How can an antibody grip a surface that mixes greasy, aromatic side chains with many acidic ones? This site on a bacterial DUF7660 domain-containing protein poses that problem, because nonpolar groups favour burial, while carboxylates give up their water reluctantly unless offered a polar partner.

Target sequence: MDLHEQINLVDSNKKLAEFVEALQNDLLSNPEDWENTRLDLFLEAMAAWVHSMENVYKNTGGEFPNQPSWKMIADILYAAKGYE

Starting antibody Fv: VH: EVQLVESGGGLVQPGGSLRLSCAASGFKILGKYMNWVRQAPGKGLEWVGEIRRVASFVTTHYAESVKGRFTISRDDSKNSLYLQMNSLKTEDTAVYYCARIPKINNSPPNSENAKDPWGQGTTVTVSS VL: DIVMTQTPLSLSVTPGQPASISCKSSQSLLDSRGHTLLNWVLQKPGQSPQRLIYEASNRASGVPDRFSGSGSGTDFTLKISRVEAEDVGVYYCMQLLNLATFGQGTKLEIK

Here is the predicted structure of the unmutated complex.
């Protein structure tokens, strides 16, 4: 199952853990697909996403939730792979 | 080998519609900034629009000259990019390129991500 | 809207001589993270465009080291230390800070 499909199933801590493991395996197997392979670059991209994500929710037809969800955490981690 | 191939160009009357396709090979379009750029005969390059998937979200942006008439879409399972052009005008006559245009490059210089492929282009002629 | 202005619009150079192309933006291309979002693109006769320089000063893969980019903020320069016949074509600067905008292009010819 591709990461962009699996992320839609992330609704619990167990599913989040499975998604993080899949994300790690993606890095190990397909490093050429990753923009942010160093930890400092990954964290920089994560912060940039978190700063902008309210607008992304709004512009894609959703409301920005009052509290984080398991899926929001998965989205943050997945975005850090290549967000600029 | 990293490659983009456009298709679907042709002759169409003003007010008509046309759908361009761009097939990618040698890399996955998933997560990349994918773009359409056009070049009118004897003129310079003009950016048309972009599409990107980031995590669960798909975003699109368009040049003002095409906004409301053109729609960019993607099919990740076919590794393909599309440009739906409606309400075509004679000024839309151009060679249309699809291109991967990253804003920032954090990849190693020797990686396949260091390549920035542009397609060979497909010609759209809007004429009575 | 960010306006990109190239000078000169046409350049005729004797082989082996240097060439220099200027690009000015209507506003700074420095993003909030310190990246300068300016690319140089070459379109050779009858070919698709290809990237030469990214982030103002970094050569793209396979680009000879006789090409160099410099500048920051609003003023950018592409230099070719020794022009060769294969360098003919149209050179575009391109901003990526707010969507994308090309300069008008500079046609380089061999004298």
């Amino acid at each position: 199952m591709d990461l962009h499909e699996q992320i839609n199933l992330v609704d619990s801590n167990k599913k989040l853990a499975e998604f993080v493991e899949a994300l790690q395996n993606d890095l190990l197997s397909n490093p050429e697909d990753w923009e942010n392979t160093r930890l400092d670059l990954f964290l920089e991209a994560m912060a940039a996403w978190v700063h902008s994500m309210e607008n992304v929710y709004k512009n894609t037809g959703g409301e920005f939730p009052n509290q984080p969800s398991w899926k929001m955490i998965a989205d943050i981690l997945y975005a850090a792979k290549g967000y600029e | 080998e990293v490659q983009l191939v456009e298709s679907g160009g042709g002759l169409v009357q003003p007010g008509g519609s046309l759908r361009l396709s761009c097939a990618a090979s040698g890399f996955k379009i998933l997560g990349k900034y994918m773009n359409w750029v056009r070049q009118a005969p004897g003129k310079g390059l003009e950016w048309v629009g972009e599409i990107r998937r980031v995590a669960s979200f798909v975003t699109t942006h368009y040049a003002e000259s095409v906004k409301g008439r053109f729609t960019i879409s993607r099919d990740d399972s076919k590794n393909s990019l599309y440009l739906q052009m409606n309400s075509l005008k004679t000024e839309d006559t151009a060679v249309y390129y699809c291109a991967r245009i990253p804003k920032i490059n954090n990849s190693p210089p020797n990686s396949e991500n260091a390549k920035d492929p542009w397609g060979q282009g497909t010609t759209v002629t809007v004429s009575s | 809207d960010i306006v990109m202005t190239q000078t000169p619009l046409s350049l005729s150079v004797t082989p082996g001589q240097p060439a220099s192309i200027s690009c000015k933006s209507s506003q700074s291309l420095l993003d909030s993270r310190g990246h300068t979002l300016l690319n140089w693109v070459l379109q050779k006769p009858g070919q698709s465009p290809q990237r030469l320089i990214y982030e103002a000063s970094n050569r793209a893969s396979g680009v000879p080291d006789r090409f160099s980019g410099s500048g920051s903020g609003t003023d950018f320069t592409l230099k070719i230390s020794r022009v060769e016949a294969e360098d003919v074509g149209v050179y575009y600067c391109m901003q990526l800070l707010n969507l994308a905008t090309f300069g008008q292009g500079t046609k380089l010819e061999i004298k």

All structures and binding effects described here come from computational prediction, with none measured at the bench. Residues are numbered sequentially along each chain, without an antibody numbering scheme. Each mutant is made from, and compared with, the working design, meaning the best so far.

## Heavy-chain Ser56 to glutamate

What's the verdict on heavy-chain p.Ser56Glu? Unfavourable, with far weaker predicted binding. In CDR-H2, serine hydrogen-bonds to target Lys71 and Asp75, and its backbone also bonds to that aspartate. The mutant cannot be placed reliably, so we can only infer that a longer, negative side chain crowds the site and repels the aspartate. Serine stays.

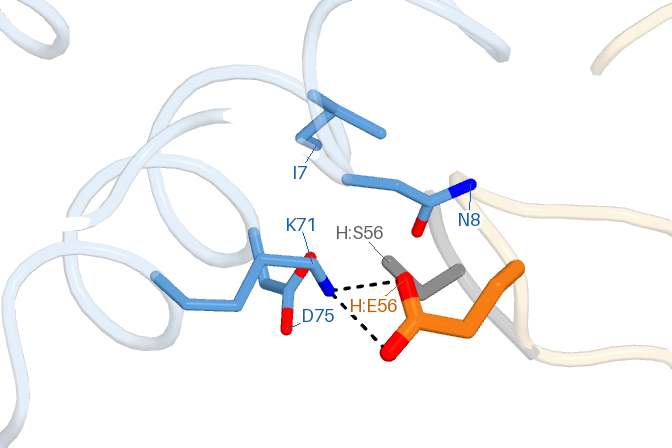
Heavy-chain p.Ser56Glu, with the old side chain in gray, the new in orange, and target Ile7, Asn8, Lys71 and Asp75 in blue. Only one of the repeated predictions is pictured each time, with dashes for its possible hydrogen bonds; the text counts only contacts that most of the models share.

## Heavy-chain Tyr33 to phenylalanine

If we make heavy-chain p.Tyr33Phe, do we lose affinity? No, predicted affinity is about the same. Either ring at this CDR-H1 position rests against target Glu84, suggesting that the hydroxyl adds little. With nothing gained, the working design keeps tyrosine.

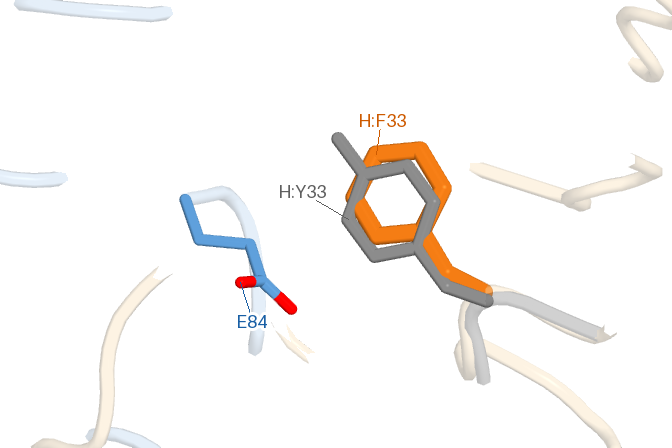
Heavy-chain p.Tyr33Phe beside target Glu84.

## Heavy-chain Lys103 to tyrosine

Is the antibody a worse binder after heavy-chain p.Lys103Tyr? No, it is predicted to bind about as well. This CDR-H3 residue keeps its backbone hydrogen bond to target Glu84, and the ring adds packing there. Heavy-chain Lys32 also gains a hydrogen bond to the backbone of target Asp33. These additions bring no evident benefit, and lysine remains.

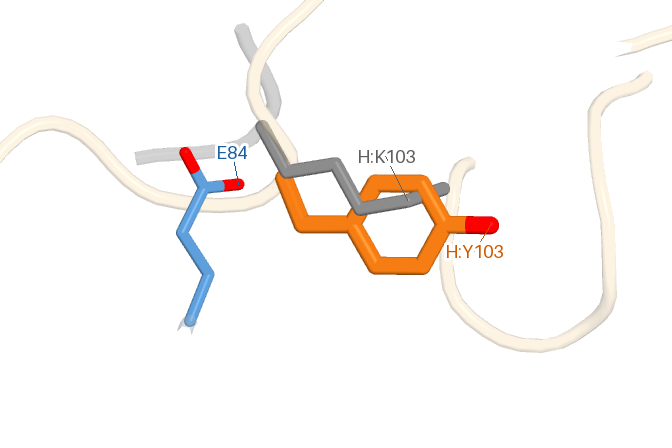
Heavy-chain p.Lys103Tyr with target Glu84.

## Heavy-chain Ala55 to leucine

In your view, does heavy-chain p.Ala55Leu make the antibody stick better? No, it makes modelled binding far worse. Alanine's methyl group, in CDR-H2, nestles against target Asp75, Tyr78 and Ala79. No dependable bound arrangement emerges with leucine, plausibly because it is too large for that space. The substitution is dropped.

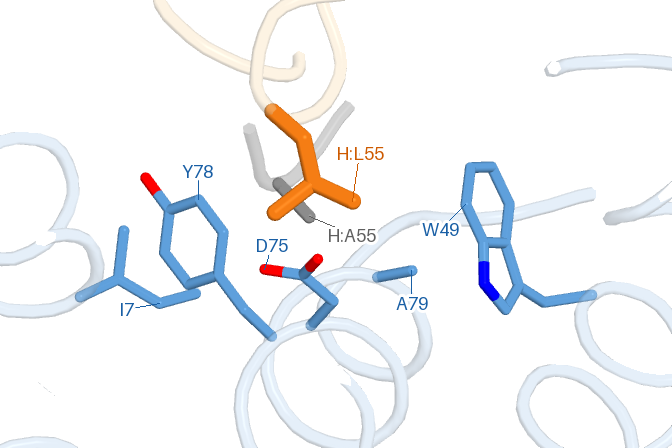
Heavy-chain p.Ala55Leu among target Ile7, Trp49, Asp75, Tyr78 and Ala79.

## Heavy-chain Lys103 to arginine

Does the heavy-chain p.Lys103Arg mutant bind more tightly than the working design? No, about as tightly, by prediction. The hydrogen bond to target Glu84 persists. It comes from the antibody's backbone, which may explain why lysine, tyrosine and arginine all serve. Arginine is not adopted.

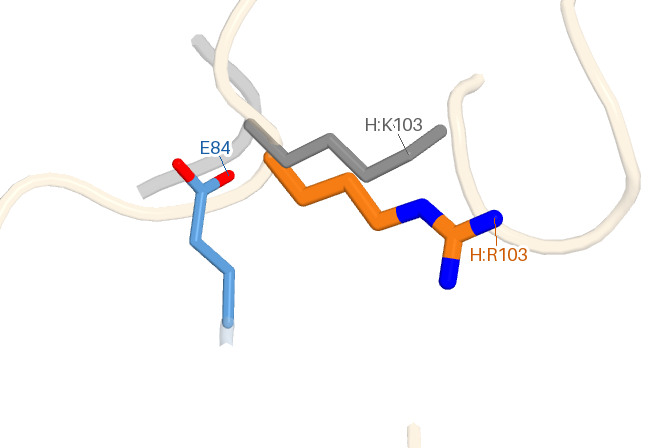
Heavy-chain p.Lys103Arg next to target Glu84.

## Heavy-chain Gly31 to aspartate

What's the verdict on heavy-chain p.Gly31Asp? Favourable: computed binding improves. Glycine in CDR-H1 makes no lasting contact with the target, whereas aspartate forms a salt bridge with target Lys81. Neighbouring heavy-chain Lys32 also gains a hydrogen bond to the backbone of target Asp33. Even an acidic surface can apparently welcome a carboxylate where a positive partner lies within reach. The substitution joins the working design.

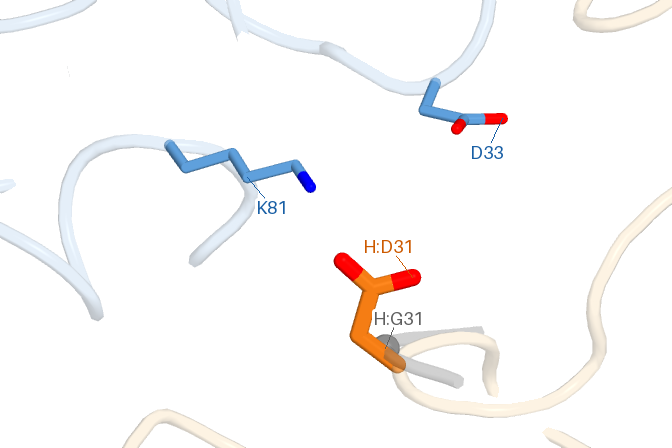
Heavy-chain p.Gly31Asp with target Asp33 and Lys81.

## Heavy-chain Ala55 to asparagine

If we make heavy-chain p.Ala55Asn, do we lose affinity? Yes, predicted affinity falls sharply. Asparagine hydrogen-bonds to the side chain and backbone of target Asp75 and still touches target Tyr78, but loses alanine's packing against target Ala79. Elsewhere, heavy-chain Pro108 meets target Thr37, while heavy-chain Asp31, Lys32 and Arg53 lose their contacts. Making room for the amide probably shifts the antibody at a cost the new bonds cannot repay. Alanine stays.

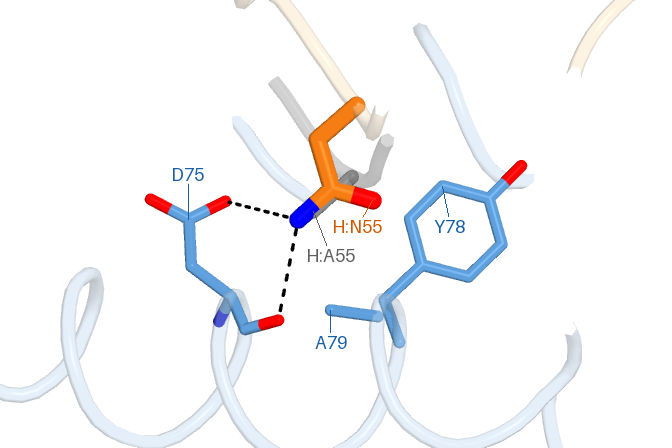
Heavy-chain p.Ala55Asn beside target Asp75, Tyr78 and Ala79.

## Heavy-chain Ala55 to valine

Is the antibody a worse binder after heavy-chain p.Ala55Val? Yes, it is expected to bind far worse. Valine retains alanine's packing partners and adds target Ile7. However, heavy-chain Ser56 loses its hydrogen bond to target Lys71 and its backbone bond to target Asp75, and the heavy-chain Asp31 salt bridge disappears. Leucine, asparagine and valine differ in polarity but all exceed alanine in size, so bulk is the likely common problem. Valine is set aside.

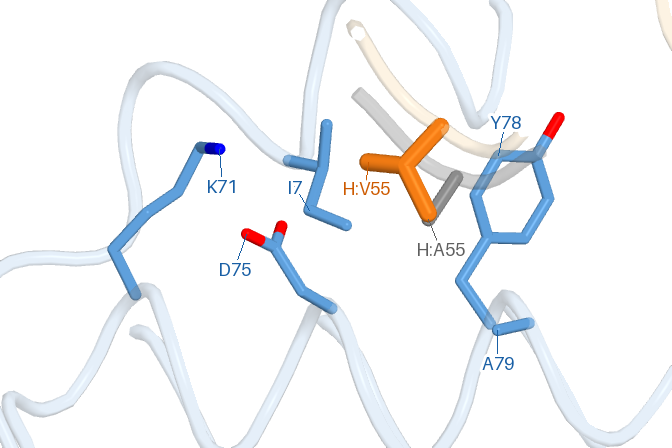
Heavy-chain p.Ala55Val among target Ile7, Lys71, Asp75, Tyr78 and Ala79.

## Heavy-chain Ile104 to arginine

Would you expect heavy-chain p.Ile104Arg to make the antibody stick better? Predicted binding stays roughly where it is. Isoleucine in CDR-H3 holds target Glu84 through packing and a backbone hydrogen bond. Arginine exchanges both for a hydrogen bond to target Asn36, seemingly an even trade. The working design keeps isoleucine.

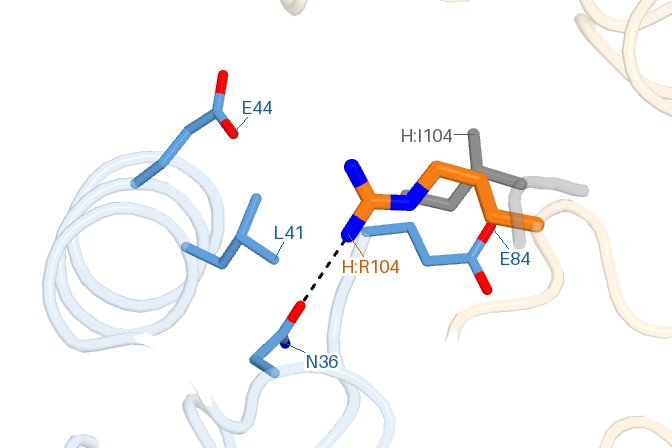
Heavy-chain p.Ile104Arg with target Asn36, Leu41, Glu44 and Glu84.

## Heavy-chain Glu112 to proline

Does the heavy-chain p.Glu112Pro mutant bind more tightly than the working design? Yes, it is modelled to bind more tightly. The CDR-H3 glutamate only grazes target Glu32, whereas proline settles against it. Removing a negative charge probably eases repulsion, and proline's ring may steady the loop. Heavy-chain Lys32 now forms a salt bridge with target Asp33 instead of bonding to its backbone, although heavy-chain Asp31 also comes near that negative side chain. Proline is carried forward.

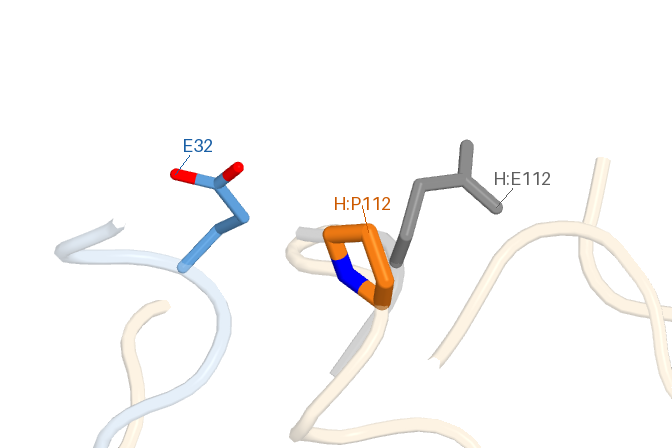
Heavy-chain p.Glu112Pro beside target Glu32.

## Heavy-chain Pro102 to lysine

What's the verdict on heavy-chain p.Pro102Lys? Favourable, with stronger predicted binding. This CDR-H3 proline merely brushes target Glu84, while the long, positive lysine makes a salt bridge with target Glu35. That pairing appears to outweigh the loss of packing between light-chain Arg33 and target Glu84. Lysine enters the working design.

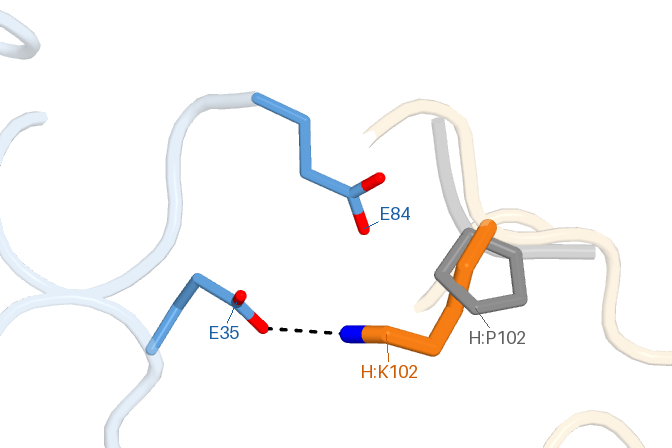
Heavy-chain p.Pro102Lys with target Glu35 and Glu84.

## Heavy-chain Arg53 to tyrosine

If we make heavy-chain p.Arg53Tyr, do we lose affinity? Yes, computed affinity falls. Both side chains at this CDR-H2 position lie against target His4. The mutant even regains the salt bridge between heavy-chain Asp31 and target Lys81, which the working design now lacks, and brings heavy-chain Ser56 against target Ile7. These contacts do not explain the decline, though losing positive charge may matter near an acidic target. Arginine stays.

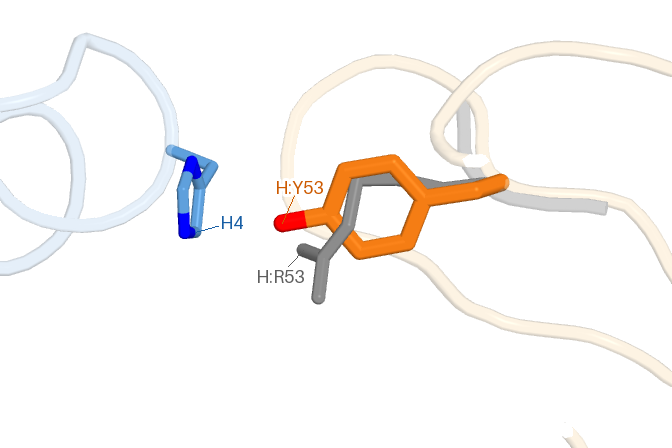
Heavy-chain p.Arg53Tyr next to target His4.

## Heavy-chain Phe57 to valine

Is the antibody a worse binder after heavy-chain p.Phe57Val? Yes, it is predicted to bind much worse. The CDR-H2 phenylalanine spreads across target Trp49, Val56, Tyr57, Thr60 and Asp75, while valine reaches only target Val56 and Tyr57. The backbone bond from heavy-chain Ile104 to target Glu84 also goes. Being nonpolar seems insufficient without the size to cover this patch, and phenylalanine is retained.

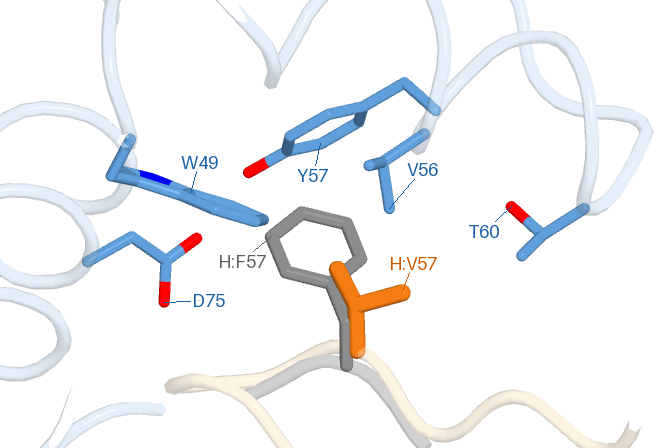
Heavy-chain p.Phe57Val among target Trp49, Val56, Tyr57, Thr60 and Asp75.

## Heavy-chain Arg52 to isoleucine

What do you think: does heavy-chain p.Arg52Ile help the antibody stick? No, modelled binding is essentially unchanged. This CDR-H2 arginine bonds to the backbone of target Gly82 in the starting complex, but in the working design it only skims target Tyr83. Isoleucine makes no consistent contact, and there is apparently little to lose. The substitution is not kept.

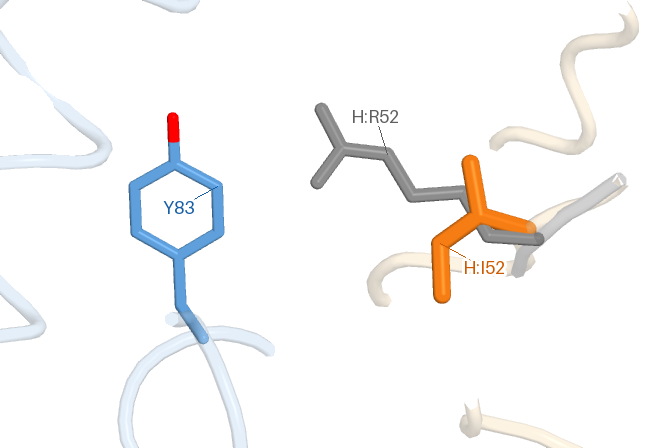
Heavy-chain p.Arg52Ile with target Tyr83.

## Heavy-chain Val54 to tryptophan

Does the heavy-chain p.Val54Trp mutant bind more tightly than the working design? No, less tightly, according to the prediction. Valine in CDR-H2 fits against target Trp49, Ala79 and Tyr83, and tryptophan keeps only the aromatic partners. Heavy-chain Arg52 and Lys102 gain contacts with target Glu84, but heavy-chain Ile104 loses its backbone bond there, and light-chain Arg33 leaves target Ala48. The bulky indole probably disturbs the surrounding fit. Valine remains.

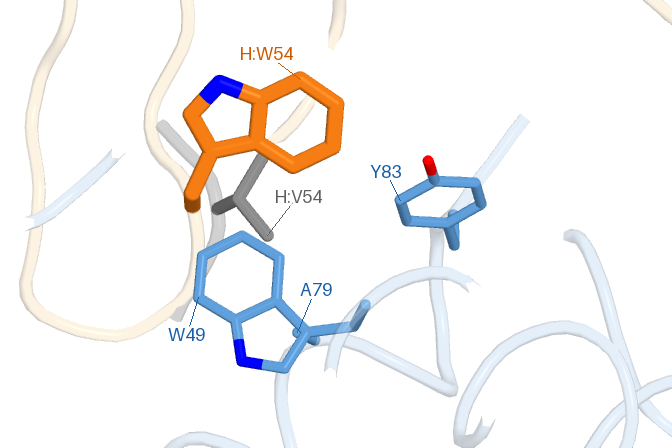
Heavy-chain p.Val54Trp beside target Trp49, Ala79 and Tyr83.

## Heavy-chain Lys102 to alanine

What's the verdict on heavy-chain p.Lys102Ala? Unfavourable, with weaker predicted binding. Alanine gives up the salt bridge to target Glu35 and scarcely reaches target Glu84. Heavy-chain Asn113 also loses its hydrogen bond to target Glu35. New bonds from heavy-chain Ser107 to that glutamate, and a salt bridge from heavy-chain Asp31 to target Lys81, do not appear to compensate. Lysine outperforms both proline and alanine, pointing to its charge and reach, and it stays.

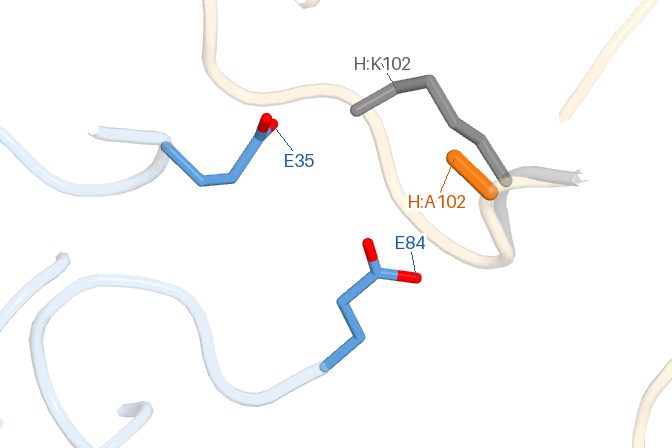
Heavy-chain p.Lys102Ala with target Glu35 and Glu84.

## What the target asks of a binder

The best design overall combines heavy-chain p.Gly31Asp, p.Glu112Pro and p.Pro102Lys. It is predicted to bind far better than the starting antibody, with a confidently modelled interface.

Its sequence: VH: EVQLVESGGGLVQPGGSLRLSCAASGFKILDKYMNWVRQAPGKGLEWVGEIRRVASFVTTHYAESVKGRFTISRDDSKNSLYLQMNSLKTEDTAVYYCARIKKINNSPPNSPNAKDPWGQGTTVTVSS VL: DIVMTQTPLSLSVTPGQPASISCKSSQSLLDSRGHTLLNWVLQKPGQSPQRLIYEASNRASGVPDRFSGSGSGTDFTLKISRVEAEDVGVYYCMQLLNLATFGQGTKLEIK

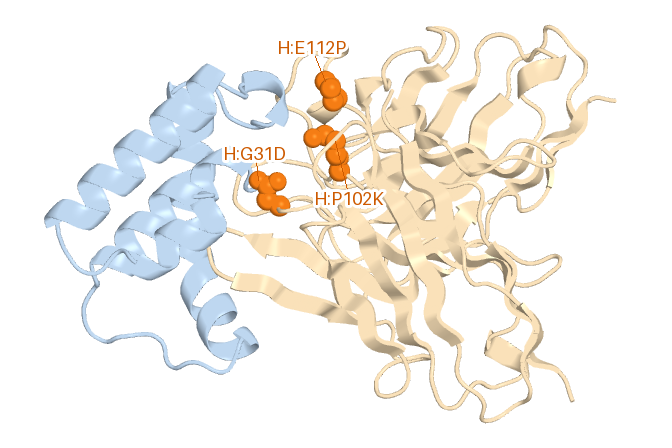
The whole final complex, with the target in pale blue, the antibody in pale orange, and side chains that differ from the start as orange spheres.

The predictions favour a closely fitted CDR-H2 against the target's helices: compact, nonpolar heavy-chain Val54, tiny Ala55, hydrogen-bonding Ser56 and broad, aromatic Phe57. Arginine is preferred to tyrosine at heavy-chain position 53, for uncertain reasons.

Around that core, they favour attention to local charge. Heavy-chain Lys102 pairs with target Glu35, and uncharged heavy-chain Pro112 rests on target Glu32. Aspartate is preferred to glycine at heavy-chain position 31, although its salt bridge is absent from the final model. Heavy-chain positions 33, 52, 103 and 104 tolerate the replacements tried.

The changes to avoid in the heavy chain are added bulk at positions 54 and 55, glutamate at 56, a small side chain at 57 and loss of the positive charge at 102. An extra contact is no assurance of better predicted binding, especially when making it disturbs the neighbouring ones.